Substitutions in a minibinder against a CheW-like protein

The target is a CheW-like domain-containing protein from Betaproteobacteria.

Target sequence: MAKRVSLREFQESVVARLKSLPATHTATTKLGIQVGDSSWLVDLTDVSEVLPVPGMAHVPLTRRWFKGLANIRGNLFSVVDLPGFLGDEPVKVSAASRLLLIHSRHIMNSALLVNRMLGLRNVQDMEEVAPADPAVPWCGPTRRDADGREWRELRISDLVQQAPFLQVGTI

Starting binder sequence: SPSARELMRELRARFPGLVERVLMEVVERAMRDRDPEVVRELQRVVEFVRAADNLPDEARERKRMLLEVFEAALEELQ

Here is the predicted structure of the unmutated complex.
Amino acid sequence: MAKRVSLREFQESVVARLKSLPATHTATTKLGIQVGDSSWLVDLTDVSEVLPVPGMAHVPLTRRWFKGLANIRGNLFSVVDLPGFLGDEPVKVSAASRLLLIHSRHIMNSALLVNRMLGLRNVQDMEEVAPADPAVPWCGPTRRDADGREWRELRISDLVQQAPFLQVGTI
Amino acid sequence: SPSARELMRELRARFPGLVERVLMEVVERAMRDRDPEVVRELQRVVEFVRAADNLPDEARERKRMLLEVFEAALEELQ
């Protein structure tokens, strides 16, 4: 018989990792993620879980950035290759790749595939260097950290409302 | 017995998520175009959906409604 890890044990491992965050950092602490060649910040409250990439089922007649369906504890999730959606090279899935499960208050059963996690980042340690572009509502201000790395804020609620994000099927 | 279209309307009203929207669009196109390769790929999606087990009540209901849509659509394709 193939070895199996229960869905509950897997889920508890991810939750425990998130709960290790110090309480004093929750207001200004964001998830750092790599999307293609760019570094992005995501609000902790916009993501319910961060998981290794599971097996996925291909769905025909969909855009190439739509990776298909994943079964997560019995729930089906749509999986969007985030760099692919943004017009960059799709994720080459590796041990570093992650799924970000989007909190259900934004969209039901949807996940983003990203290249890797870049750790927790505190925006207090960064300087805003460019304002948000109103033409790109899901992209917040650009910030620069002490090492000179630039970060963009990903506004999940705006992203999942974009018509191109919701138009998954090919014509 | 209800048609695939009627079942899709019910599913969309009950579970208005991206998964359901994507799958219903694929089903509609499979029924319209009758492309054998698309039908075969849809059958693989059905197998993936059917294999989900140990579901909480709401996920079980979503699975049941999805499978009803698939079964009606595949019957109409014959």
């Amino acid at each position: 018989m193939a070895k199996r890890v229960s869905l509950r044990e897997f889920q508890e491992s991810v939750v425990a990792r998130l709960k290790s965050l110090p309480a004093t950092h929750t207001a200004t602490t964001k998830l750092g993620i790599q999307v293609g060649d760019s570094s992005w910040l995501v609000d902790l409250t916009d993501v319910s879980e961060v998981l290794p990439v599971p097996g996925m089922a291909h769905v025909p007649l969909t855009r190439r950035w739509f990776k298909g369906l994943a079964n997560i504890r019995g729930n089906l999730f749509s999986v969007v290759d985030l760099p692919g959606f943004l017009g960059d090279e799709p994720v080459k899935v590796s041990a570093a790749s992650r799924l970000l499960l989007i909190h259900s208050r934004h969209i039901m059963n949807s996940a983003l595939l990203v290249n890797r996690m870049l750790g927790l980042r505190n925006v207090q340690d960064m300087e805003e260097v460019a304002p948000a572009d109103p033409a790109v509502p899901w992209c917040g201000p650009t910030r620069r950290d002490a090492d000179g790395r630039e970060w963009r804020e990903l506004r999940i609620s705006d992203l999942v409302q974009q018509a191109p994000f919701l138009q998954v099927g090919t014509i | 017995s209800p048609s695939a279209r009627e079942l899709m309307r019910e599913l969309r009203a009950r579970f208005p998520g991206l998964v359901e929207r994507v799958l219903m669009e694929v089903v509609e196109r499979a029924m319209r175009d009758r492309d054998p390769e698309v039908v075969r790929e849809l059958q693989r999606v059905v197998e993936f959906v059917r294999a989900a087990d140990n579901l909480p009540d709401e996920a079980r209901e979503r699975k049941r409604m999805l499978l009803e849509v698939f079964e009606a659509a595949l019957e109409e394709l014959q």

All structures and binding effects here are computed rather than measured, so experiments might disagree.

In the starting binder, the initial reference, V19 packs against target L69, L76, F77 and S78, and V22 against F66 and V168. Binder F48 covers target A57, L69, A70, N71 and L76, while L55 touches G74. How do V19S, V22N, F48M and L55Q together affect predicted affinity?

Result: Predicted affinity decreases greatly. The pose shifts, and although N22 and Q55 hydrogen-bond to the target backbone, S19 and M48 lose target L69 and L76. Polar bonds apparently compensate poorly for that hydrophobic packing.

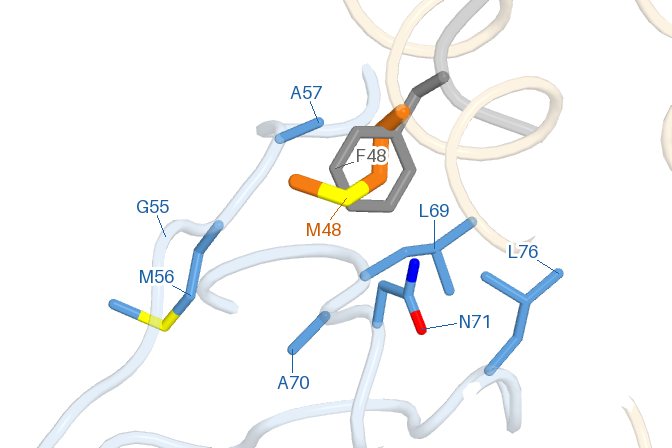
F48M near target A57, L69 and L76, with the old side chain gray, the new one orange and target residues blue. The close-ups each come from a single predicted structure, whose polar contacts are dashed; the text goes by what most predictions agree on, which may be fewer bonds.

Binder L18 contacts target S78, I107, L166 and V168, and V26 contacts P60; binder R21 and E25 graze target L166 and G169. Is a mutant with L18G, R21K, E25Q and V26A expected to keep, gain or lose binding?

Result: It is likely to lose binding. Positions 18, 21 and 25 make no steady contact, and A26 scarcely reaches target P60. Smaller side chains probably loosen the second helix, and glycine may destabilize it.

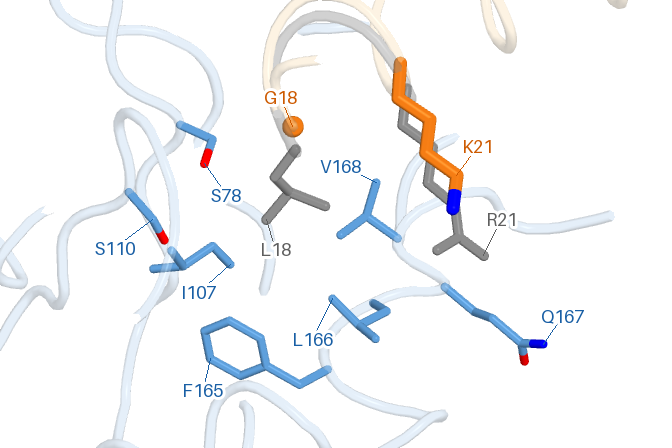
L18G and R21K near target S78, I107 and L166.

Binder V19 and F48 both rest on target L69 and L76. Is combining V19G and F48K expected to enhance or reduce affinity?

Result: It is expected to reduce affinity sharply, and no reliable bound arrangement emerges. Stripping both hydrophobic side chains, with nothing to replace them, probably leaves these target leucines poorly covered.

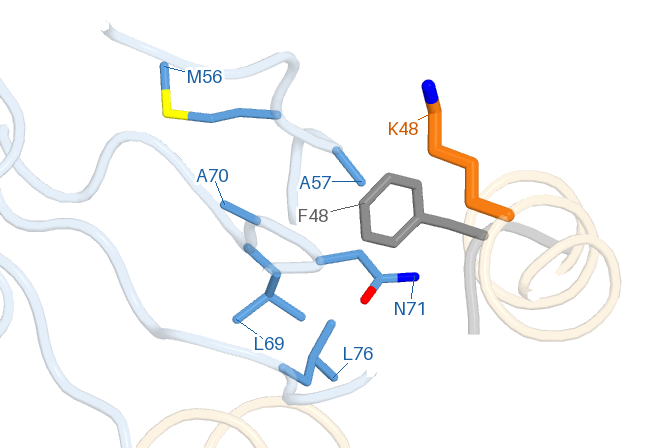
F48K near target A57, L69 and L76.

Binder E25 brushes target G169, and binder L66 brushes target L76. Do E25Q and L66R make the binder less effective in the prediction?

Result: Yes, much less effective. Q25 bonds to the backbone of target G169 and R66 packs against L76, but binder R29 and E41 lose hydrogen bonds to target T170 and H58. These exchanges hardly explain the size of the drop.

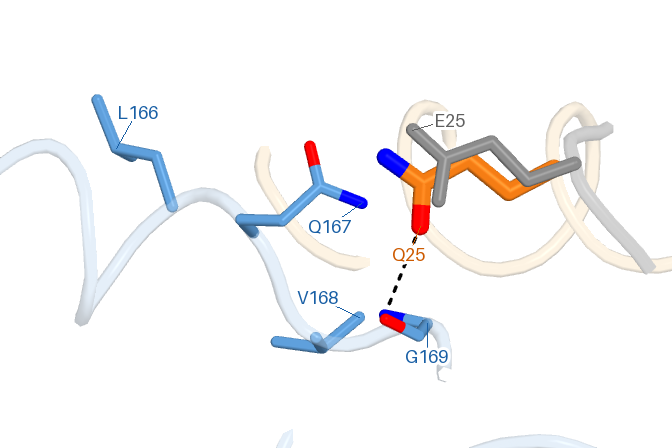
E25Q near target V168 and G169.

Binder L18 lies against target I107 and its neighbors, and V49 against L76. Binder R29 hydrogen-bonds to target T170 and I171, and E41 to H58. If L18M, R29F, E41A and V49T were the only differences from the reference, would predicted binding remain the same?

Result: No, it would fall steeply. M18 moves toward target F66 and F165, and T49 still touches L76. F29 and A41 retain packing but cannot form the side-chain hydrogen bonds, a plausible contributor to the loss.

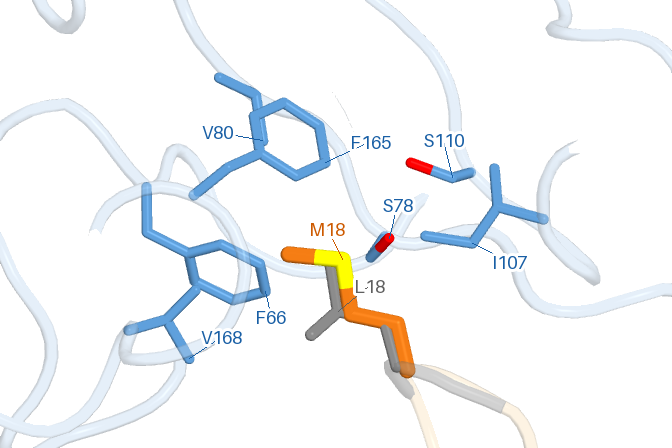
L18M near target F66, S78 and F165.

Binder R29 packs against target L61 and holds the target's C-terminal tail, while F48 covers the patch around L69. What is the predicted effect of R29S with F48K?

Result: Predicted affinity decreases greatly, with no dependable placement of the binder. Serine is probably too short to reach the tail, and lysine replaces an aromatic contact at the same time.

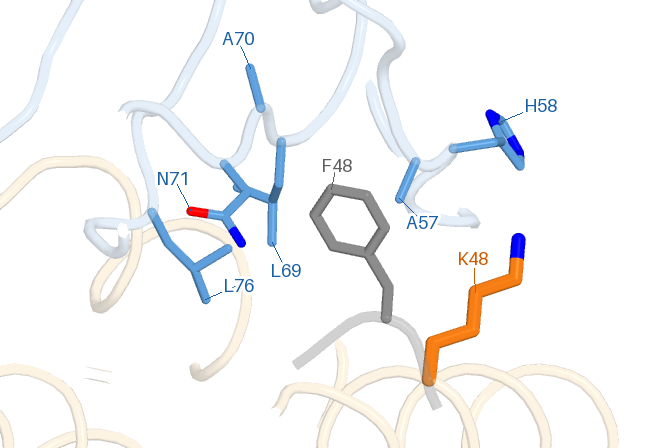
F48K beside target A57, N71 and L76.

Binder R29 and E41 provide hydrogen bonds to the target's tail and H58, respectively. Should the R29Q, E41L mutant keep, gain or lose binding?

Result: It is predicted to lose binding heavily, and its position on the target is uncertain. Glutamine lacks arginine's reach and charge, and leucine's side chain cannot hydrogen-bond, so both attachments may fail together.

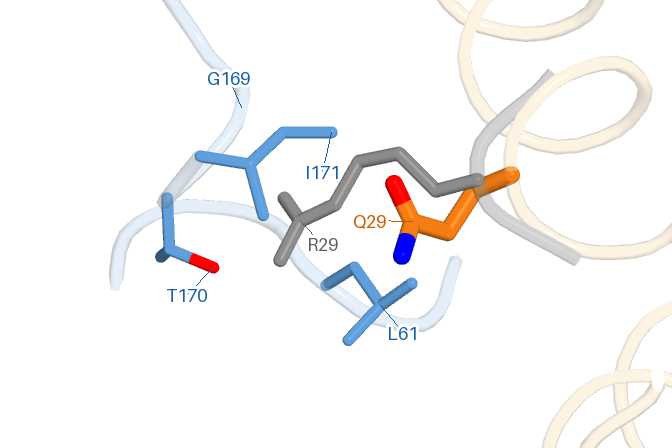
R29Q near target L61, T170 and I171.

Binder E25 and L66 make only glancing contact with target G169 and L76. Are E25A and L66V together expected to enhance or reduce affinity?

Result: They are expected to reduce it. Neither shorter side chain touches the target steadily. So little contact is lost that the cause may lie in the binder's own helical packing.

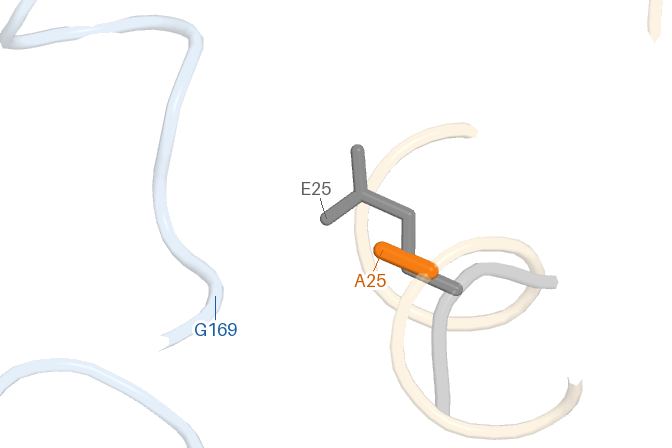
E25A beside target G169.

Binder L18, V19 and F48 supply hydrophobic contacts around target I107, L69 and L76, and R29 holds the tail. Do L18A, V19G, R29E and F48E render the binder less effective in the prediction?

Result: Yes, far less effective, with no trustworthy pose. Three nonpolar anchors are cut back or replaced and a charge is reversed, probably leaving too little to position the binder.

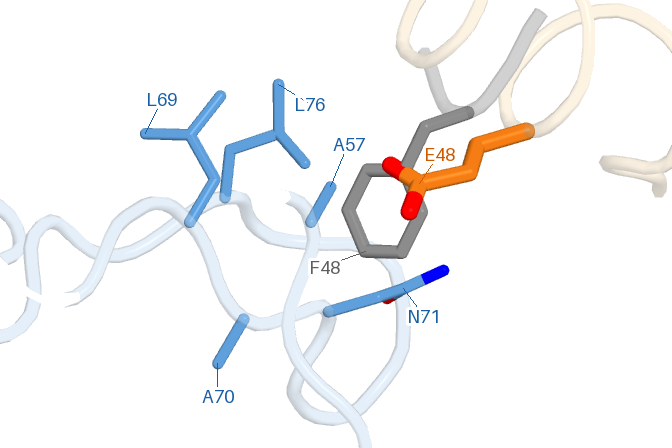
F48E, overlaid on the reference pose, near target A57, L69 and L76.

Binder F48 spans the target surface from A57 to L76, and binder L66 grazes target L76. With only F48L and L66M changed, would predicted binding stay the same?

Result: No, it would decrease substantially. L48 keeps target A57, L69 and L76 but loses A70 and N71, and M66 has no lasting contact. Hydrophobicity alone seems insufficient when coverage of this strand shrinks.

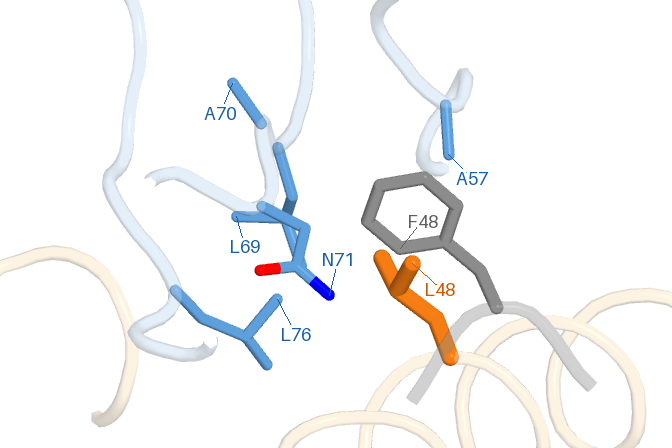
F48L near target L69, A70 and N71.

Binder V19 sits against target L76, F77 and S78, and shares target L69 with F48. How do V19W and F48I affect predicted affinity?

Result: Predicted affinity drops sharply, and no convincing complex forms. Tryptophan may be too bulky so close to the target strand, while isoleucine lacks the broad face of phenylalanine.

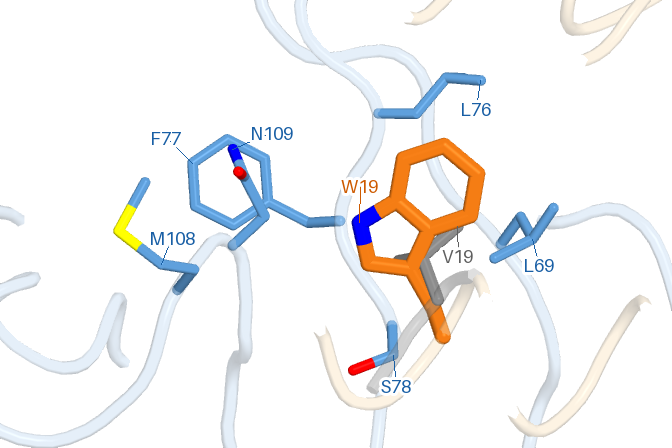
V19W near target L76, F77 and S78.

Binder E10 and R50 have no steady target contacts, L18 packs around target I107, and F48 around L69. Is the E10R, L18A, F48K, R50F mutant likely to keep, gain or lose binding?

Result: It is likely to gain binding and becomes the reference, carrying all four substitutions forward. A18 retains target I107 and forms a backbone-to-backbone hydrogen bond with M108. R10 and K48 make no steady contact, but F50 packs against target L76, and the backbone of binder V49 bonds to target N71. F50 may supply the hydrophobic cover missing from earlier F48K mutants, though no substitution is tested alone.

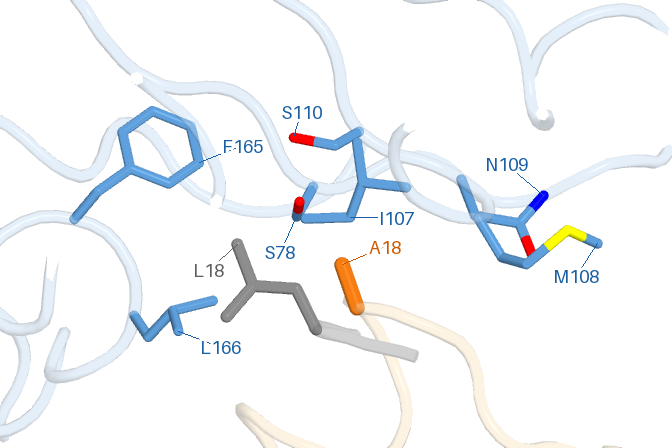
L18A near target I107, M108 and N109.

In this reference, binder V19 still packs against target L69, L76, F77 and S78, while R62 just reaches N109. Are V19G and R62E expected to enhance or reduce affinity?

Result: They are expected to enhance it greatly, and this mutant becomes the reference. G19 touches the target only lightly, but binder E20 and E62 now pack against target L76, P16 against M108, and V26 against V59. Glycine may let the helix settle closer. Since V19G also appears in earlier unfavorable mutants, any benefit probably depends on the accompanying substitutions.

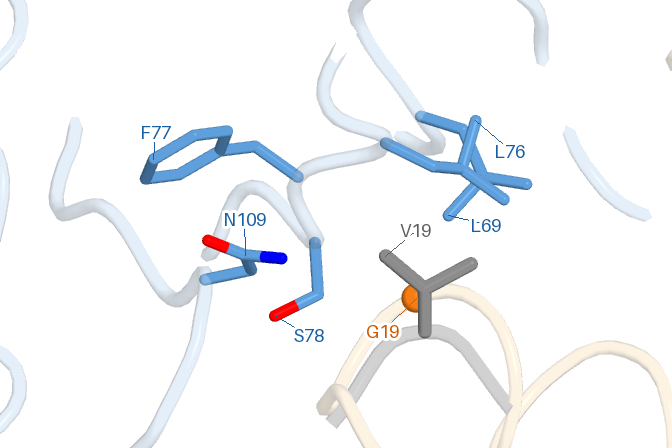
V19G near target L69, L76 and S78.

Binder A18 now contacts target I107, M108 and S110, R21 bonds to the backbone of L166, and E25 skims the tail. Binder V49 packs against target L69, N71 and L76. Do A18R, R21D, E25L and V49G make the binder less effective in the prediction?

Result: Yes, less effective. R18 adds contacts, including a bond to target L166, but D21 loses contact and L25 only brushes G169. G49 keeps just its backbone bond to target N71, and the lost valine packing may outweigh the gains.

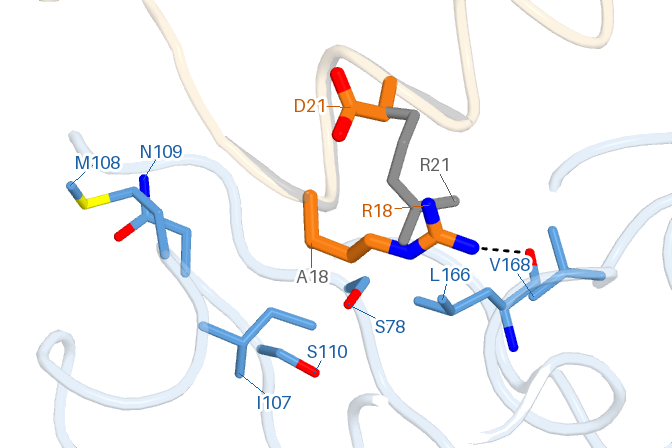
A18R and R21D near target I107, M108 and L166.

Binder G19 lies lightly against the target strand at L76 to S78, and E20 packs against target L76. If only G19T and E20A differed from the reference, would predicted binding remain the same?

Result: No, it would decrease. T19 adds packing and a backbone bond to target S78, but A20 loses contact, as do binder P16 with target M108 and binder V26 and V45 with target V59. A branched side chain may prop the helix away.

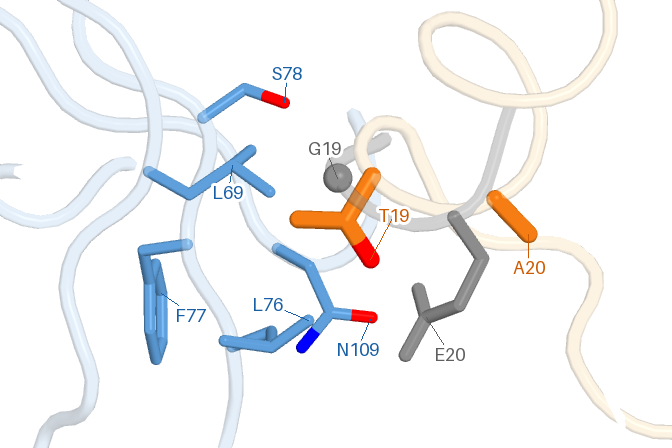
G19T and E20A near target L76, F77 and S78.

Binder R21 bonds to target L166, L23 touches L69, V45 touches V59, and V49 covers L69, N71 and L76. What is the predicted effect of R21Q, L23Q, V45I and V49Y?

Result: Predicted affinity decreases greatly. Y49 adds bonds to the backbone of target A57 and L69, and I45 moves to A57. However, Q21 loses its bond, Q23 puts a polar group against target L69, and binder E20, L42 and K48 lose contacts. The bulkier residues may displace their neighbors.

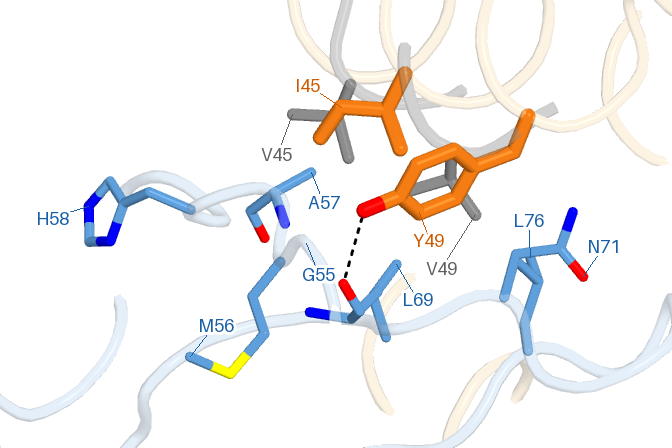
V49Y and V45I near target A57, L69 and N71.

The best design, predicted to bind far better than the start, carries E10R, L18A, V19G, F48K, R50F and R62E.

Final binder sequence: SPSARELMRRLRARFPGAGERVLMEVVERAMRDRDPEVVRELQRVVEKVFAADNLPDEAREEKRMLLEVFEAALEELQ

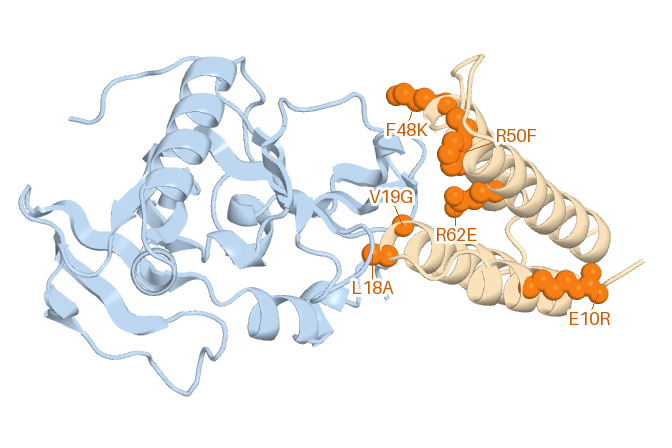
The final complex, with the target pale blue, the binder pale orange and substituted side chains as orange spheres.

The predictions favor nonpolar cover over target L69 and L76, supplied here by binder L23, V49 and F50. With that cover in place, they favor small residues at binder positions 18 and 19, where the backbone approaches target M108 and S78. Binder V22 covers target F66 and V168, while V26, V38, L42 and V45 provide aliphatic packing along target V59 to L61. Arginines at binder positions 21 and 29 suit the backbone of the target's tail.

The predictions disfavor replacing R29, putting bulk at position 19, or removing F48 without other hydrophobic cover, although these substitutions are only tested in combinations. Extra contacts at one position do not ensure better predicted binding when neighboring contacts are lost.